# Mutating a nanobody against a Flavobacterium plasmid stabilization protein

The target is a plasmid stabilization protein from Flavobacterium.

Target sequence: MKYVVVWSAFSQEKLDEIFEYHKFKVSYKVAKQIITKLIKGANILETNPFAGPIELLLANRKEKYYYLVCGNYKVIYSVDSTNKQVKIADVFDTRQNPTKMGK

Starting nanobody, numbered sequentially along the chain: QVQLVESGGGLVQAGGTLKLSCAASGSDSDFIRMAWYRQAPGKQRELVASILLFALPEYADSVKGRFTISKDNAENTLYLRMNSLKPEDTAVYYCKATERSRGKRIDYWGQGTQVTVSS

Modelled complex:
Amino acid sequence: MKYVVVWSAFSQEKLDEIFEYHKFKVSYKVAKQIITKLIKGANILETNPFAGPIELLLANRKEKYYYLVCGNYKVIYSVDSTNKQVKIADVFDTRQNPTKMGK
Amino acid sequence: QVQLVESGGGLVQAGGTLKLSCAASGSDSDFIRMAWYRQAPGKQRELVASILLFALPEYADSVKGRFTISKDNAENTLYLRMNSLKPEDTAVYYCKATERSRGKRIDYWGQGTQVTVSS
Repeated sequence: MKYVVVWSAFSQEKLDEIFEYHKFKVSYKVAKQIITKLIKGANILETNPFAGPIELLLANRKEKYYYLVCGNYKVIYSVDSTNKQVKIADVFDTRQNPTKMGK
Repeated sequence: QVQLVESGGGLVQAGGTLKLSCAASGSDSDFIRMAWYRQAPGKQRELVASILLFALPEYADSVKGRFTISKDNAENTLYLRMNSLKPEDTAVYYCKATERSRGKRIDYWGQGTQVTVSS
């Protein structure tokens, strides 16, 4: 049984920002590798949507959020069991202030 | 000098199939977002399909289930496979690639390839 991983518009913009940052800071090759790892890392959720722990900083939200860690980044997601979707909500650098996390 | 060159258009009967190609050249051609747009006479240019990075396709409702976008990273070529073509798919099809640098977004467009679907 497989879930479909869906990247929100906000999470896609975060991928664009992460790509641009590393392209400028290091190189196109490094930026591509980082983005590829993030996308591939999220693919485990197709078969194991509850692989990540609950995101406690968002515990007060109506929707329950989980996360995966991929390198220096956290991938924040929720699970829609009715539609068999994993919805990626945000991607952020774990070295930044976590109060900037989210929608 | 980024260049996008479309090919694969032509005349086809309704129900037929075409495969469009967009070859990207001229620098680091692995764009973060690539897309196909189309423009019929007298209408605005509209998004047909896009692919983020290499793996995240999105489609206009009018083409879902009939069209497939894909990218060959080794050949740096974007594809659009069009099945079950209808006369309303008749348009000039354009390849778009988007590069973002230092807060500036730069769009690149090809010259277009004509697709004509006869009834």

All structures and outcomes here are computed predictions, and none has been checked by experiment.

## CDR2 and the neighbouring loops

Problem 1. Is the binder predicted to bind better with D30H in CDR1 and L52G and L56I in CDR2?

Solution. No, worse, so the starting nanobody remains the parent sequence. Neither can be placed reliably on the target, so contacts cannot explain the result. The candidate loses a negative charge and a hydrophobic side chain at once.

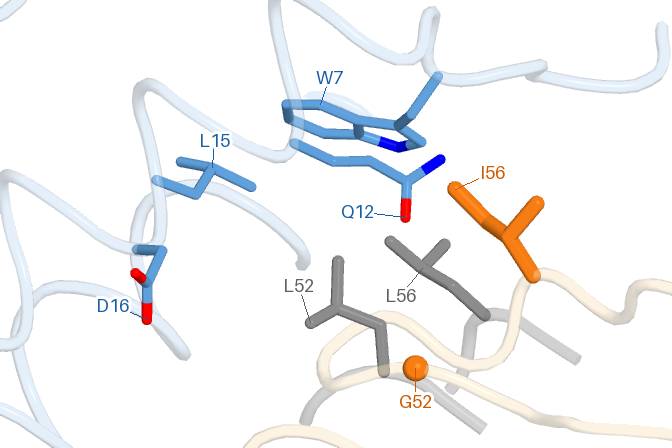
Binder mutations L56I and L52G near target W7, Q12, L15 and D16, with old side chains gray, new ones orange and target residues blue. Each close-up shows one of several predicted models, with close polar atoms joined by dashes; a bond that most other predictions lack is treated as absent in the text.

Problem 2. Do R33S in CDR1 and L52K in CDR2 leave predicted binding intact?

Solution. No, they impair it. One loop loses a positive charge and the other gains one, but the binding mode stays uncertain and the cause unknown.

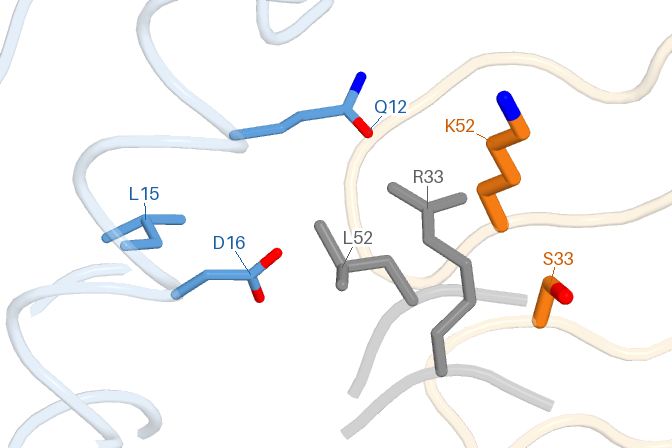
Binder mutations L52K and R33S near target Q12, L15 and D16.

Problem 3. Would you expect R33P, L53R and S101H, one in each CDR, to loosen the binder's hold?

Solution. Yes, the modelled hold loosens. Proline restricts the backbone and arginine puts charge in place of a hydrophobic group, though without a trustworthy pose neither can be blamed.

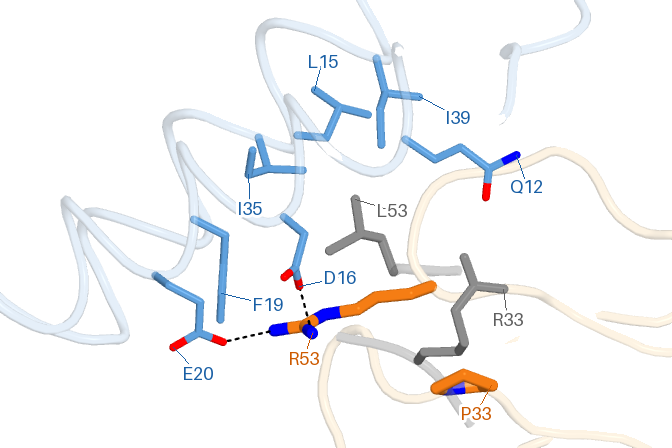
Binder mutations L53R and R33P, with target residues including L15, F19 and I35.

Problem 4. Does A55V in CDR2 give better predicted binding?

Solution. No, about the same, and the parent sequence stays. The somewhat larger hydrophobic side chain leaves the binder's placement unresolved.

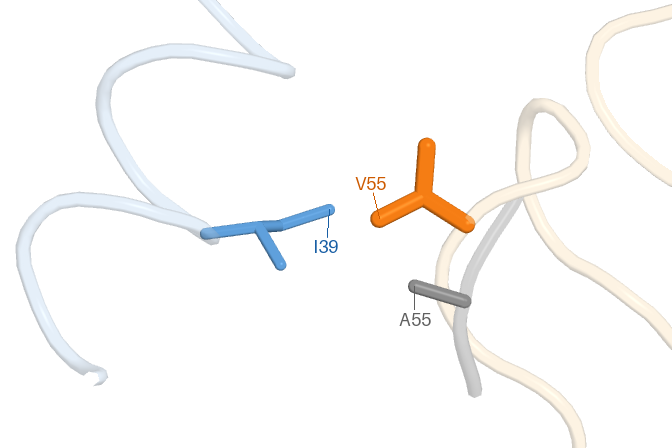
Binder mutation A55V near target I39.

## CDR1, CDR2 and CDR3

Problem 5. Does predicted binding survive F31D and I32T in CDR1 intact?

Solution. No, it suffers. Two hydrophobic residues become polar, which may remove surface suited to burial, but there are no dependable contacts to confirm this.

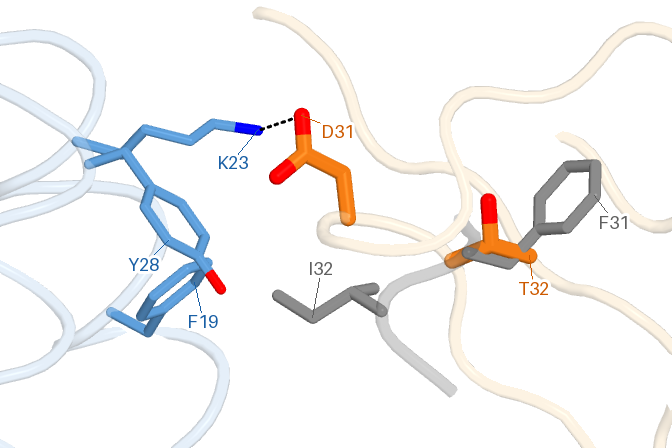
Binder mutations F31D and I32T near target F19, K23 and Y28, with the old binder laid onto the new pose.

Problem 6. Would you expect S101Y in CDR3 to loosen the hold?

Solution. No, the computed hold is essentially unchanged, and the mutation is not kept. The serine had no reliable placement, while the tyrosine only grazes target E20, so its ring seems to add little.

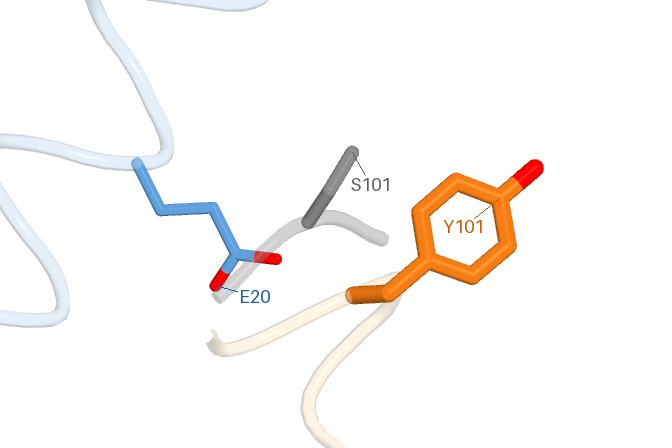
Binder mutation S101Y near target E20.

Problem 7. Is binding predicted to be better with F54I and L56P in CDR2 and R102Y in CDR3?

Solution. No, worse. CDR2 loses an aromatic ring and gains a proline while CDR3 loses a charge. Neither parent nor candidate docks convincingly, leaving the reason open.

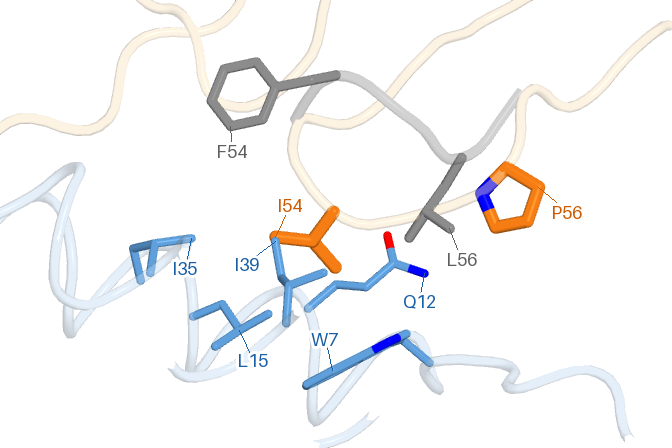
Binder mutations F54I and L56P near target W7, Q12, L15, I35 and I39, with the old binder laid onto the new pose.

Problem 8. Does R33Q in CDR1 leave predicted binding intact?

Solution. Yes, and it improves it, so this candidate becomes the parent sequence. The binder now takes a defined pose, yet its Q33 makes no lasting contact with the target. Perhaps the long arginine was hard to accommodate; the contacts themselves do not explain the gain.

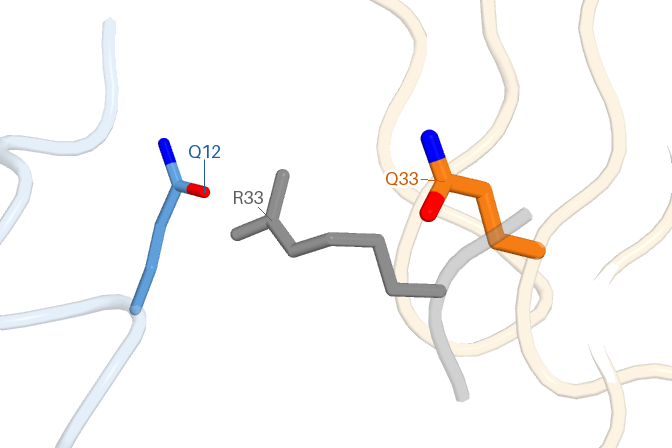
Binder mutation R33Q near target Q12.

Problem 9. Would you expect D30N in CDR1, with E99Q and R105K in CDR3, to loosen the hold?

Solution. Yes, it is predicted to loosen. In the parent sequence, binder D30 forms a salt bridge with target K32, binder R105 forms one with target D16, and binder E99 has no stable target partner. The candidate has no clear pose. Disturbed charge pairing is plausible, but the three effects cannot be separated here.

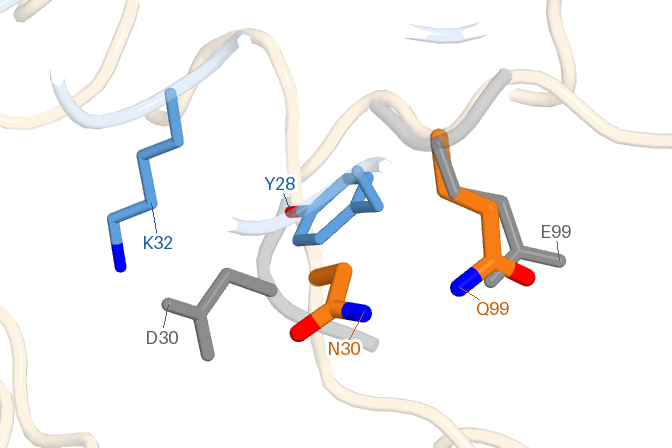
Binder mutations D30N and E99Q near target Y28 and K32, with the candidate laid onto the parent's pose.

## CDR1 positions 29 to 32 and the other loops

Problem 10. Is the binder predicted to bind better with I32F in CDR1?

Solution. No, worse. Binder I32 rests against target F19, and with phenylalanine the pose becomes uncertain. The bigger ring may not fit this arrangement of the loop.

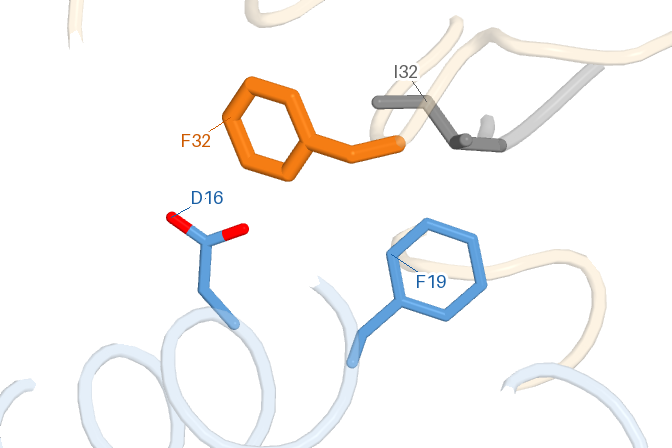
Binder mutation I32F near target D16 and F19.

Problem 11. Does D30N alone leave predicted binding intact?

Solution. No, it impairs it severely. Besides pairing with target K32, binder D30 lies against target Y28 and makes a backbone hydrogen bond to it. With asparagine, similar in size but neutral, no reliable pose remains, suggesting that this parent depends on the salt bridge.

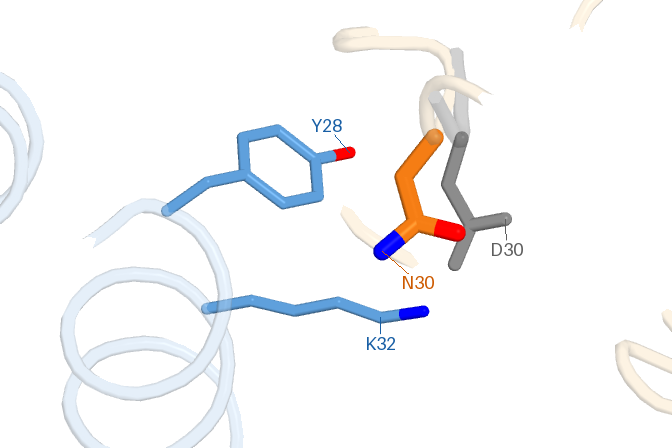
Binder mutation D30N near target Y28 and K32, with the candidate laid onto the parent's pose.

Problem 12. Would you expect D30N and I32F together to loosen the hold?

Solution. Yes, the modelled hold weakens. The parent's contacts with target F19, Y28 and K32 give way to an uncertain placement. In this background, combining the two mutations does not restore the parent's fit.

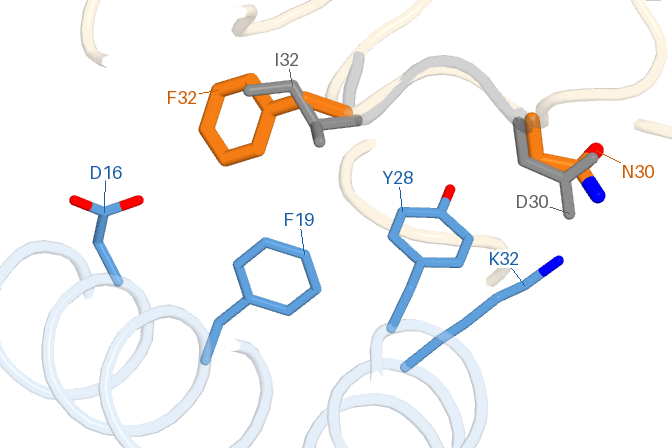
Binder mutations D30N and I32F near target D16, F19, Y28 and K32, with the candidate laid onto the parent's pose.

Problem 13. Do S29T, L52I and R105K, one in each CDR, give better predicted binding?

Solution. Yes, better, and all three enter the parent sequence. The mutated positions actually lose contacts: binder residue 29 leaves target Y28, residue 105 loses its salt bridge to target D16, and residue 52, which brushed target Q12 and I39, now brushes only Q12.

Elsewhere, binder D30 settles against target K32, and binder L53 and F54 both reach target I35. The gain may come indirectly from this added packing, with no single mutation shown to cause it.

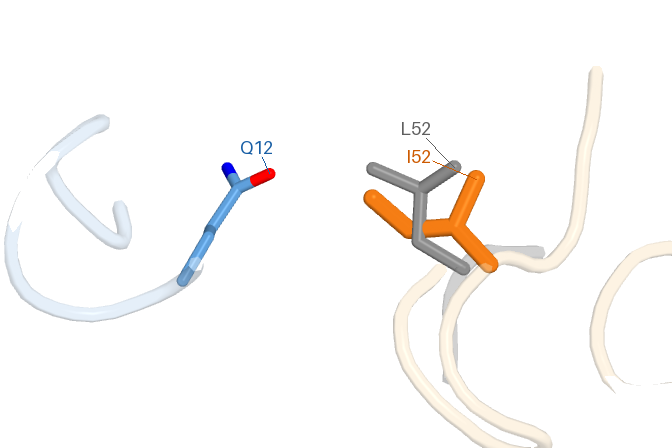
Binder mutation L52I near target Q12.

Problem 14. Does I32F leave predicted binding intact in this new parent sequence?

Solution. No, it impairs it greatly. Binder I32 again leans on target F19, and the phenylalanine candidate again cannot be placed with confidence. The ring presumably still lacks room in this pose.

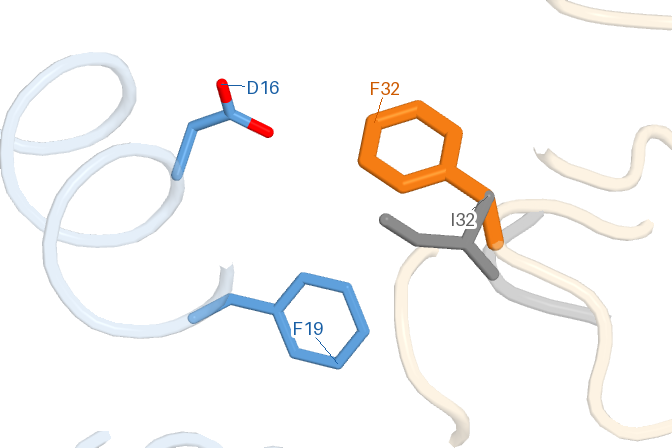
Binder mutation I32F near target D16 and F19, with the candidate laid onto the parent's pose.

Problem 15. Would you expect D30N and I32F, with A55V in CDR2, to loosen the hold?

Solution. No, they are predicted to tighten it, and this candidate becomes the parent sequence. The pose shifts. Where binder I32 met only target F19, F32 lies against target L15, D16, F19 and I35, a largely hydrophobic helical surface that suits an aromatic ring.

Binder N30 gives up the salt bridge to target K32, rests on target Y28, and moves its backbone hydrogen bond from Y28 to target K23, which also gains a salt bridge from binder D28. In CDR2, binder I52 presses closer to target Q12, binder L53 trades target L15 for F19, and binder F54 leaves target F19 and Y28. Binder V55 covers target T36 and I39, as alanine did.

The shift seems to make room for the ring and replace the lost charge pair. A55V alone was neutral and the other two together were harmful, but both tests used earlier parents, so the credit belongs to the combination in this background.

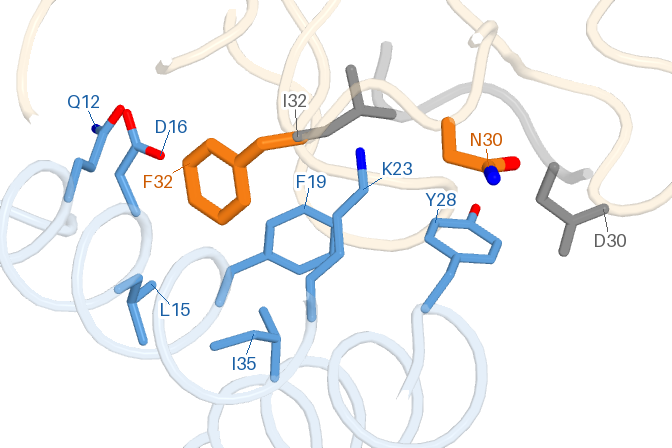
Binder mutations I32F and D30N, with target residues including L15, F19, K23, Y28 and I35.

## Position 33 and CDR3

Problem 16. Is binding predicted to be better with Q33K in CDR1 and S101I in CDR3?

Solution. Yes, better, and both are carried forward. Binder Q33 only skimmed target Q12, whereas the longer K33 forms a hydrogen bond with it. Binder residue 101 stays at the fringe of target E20 either way. Lysine is thus the likelier contributor, although it is not tested alone.

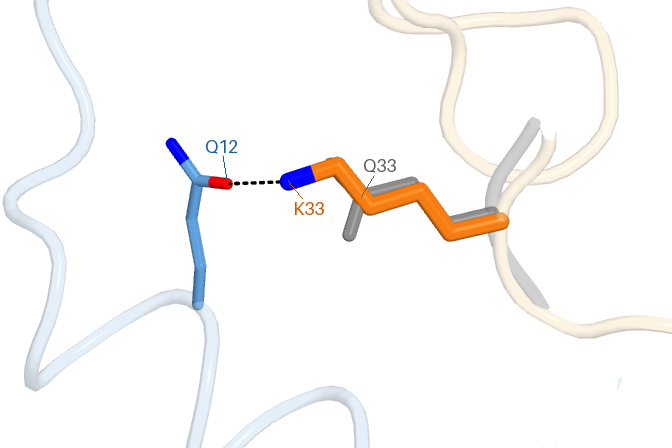
Binder mutation Q33K near target Q12.

Problem 17. Do K33N in CDR1 and R102K in CDR3 leave predicted binding intact?

Solution. No, they impair it, and the parent sequence stays. Binder N33 loses the hydrogen bond to target Q12, probably because it is too short. Binder residue 102 keeps its charge and its backbone hydrogen bond to target E20, which points to position 33 without proving it responsible.

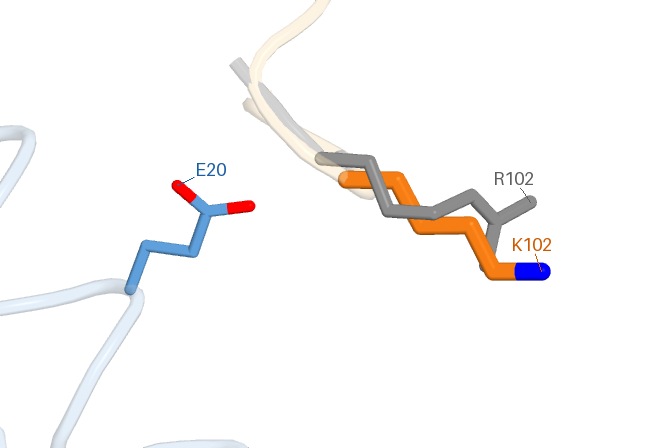
Binder mutation R102K near target E20.

## The whole interface

The best design is the candidate from Problem 16, carrying S29T, D30N, I32F, R33K, L52I, A55V, S101I and R105K. It is predicted to bind far better than the starting nanobody, and its interface is modelled with confidence.

Final sequence: QVQLVESGGGLVQAGGTLKLSCAASGSDTNFFKMAWYRQAPGKQRELVASIILFVLPEYADSVKGRFTISKDNAENTLYLRMNSLKPEDTAVYYCKATERIRGKKIDYWGQGTQVTVSS

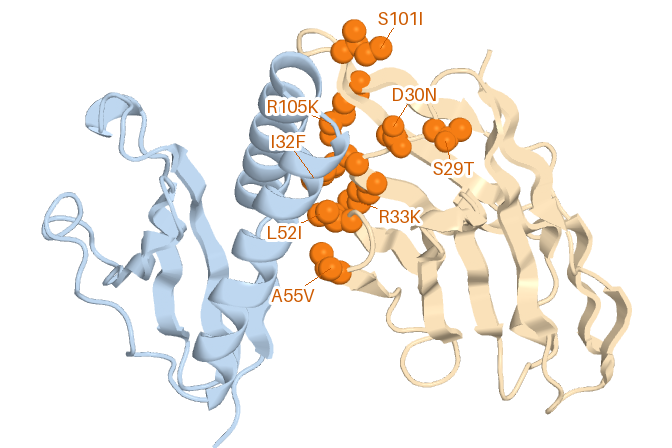
The final complex, with the target pale blue, the binder pale orange and side chains that differ from the start as orange spheres.

The predictions favor a hydrophobic centre laid against the target's helices. An aromatic binder F32 covers target L15, D16 and F19. In CDR2, nonpolar I52 meets target Q12, L53 meets target F19, K32 and I35, F54 meets target K32, V55 meets target T36 and I39, and L56 meets target W7 and I39.

Around that centre, they favor complementary charges and hydrogen bonds. Binder D28 and N30 engage target K23, while the long polar side chains of binder K33 and E58 reach target Q12. CDR3 faces an acidic stretch: binder R100 pairs with target E13 and D16, binder K105 pairs with target E13 in this final model, and binder R102 and G103 make backbone hydrogen bonds to target E20. Several of these positions are never mutated, so their importance is inferred from contacts alone.

The predictions disfavor candidates that put charge, glycine or proline into the hydrophobic run of CDR2, make binder positions 31 and 32 polar, or place serine, proline or asparagine at 33, although each of these comes with other mutations. Arginine at 33 also fares worse than glutamine. Binder positions 30 and 32 depend on context: aspartate and isoleucine are favored in the earlier pose, and asparagine and phenylalanine only together, alongside V55 in the shifted one.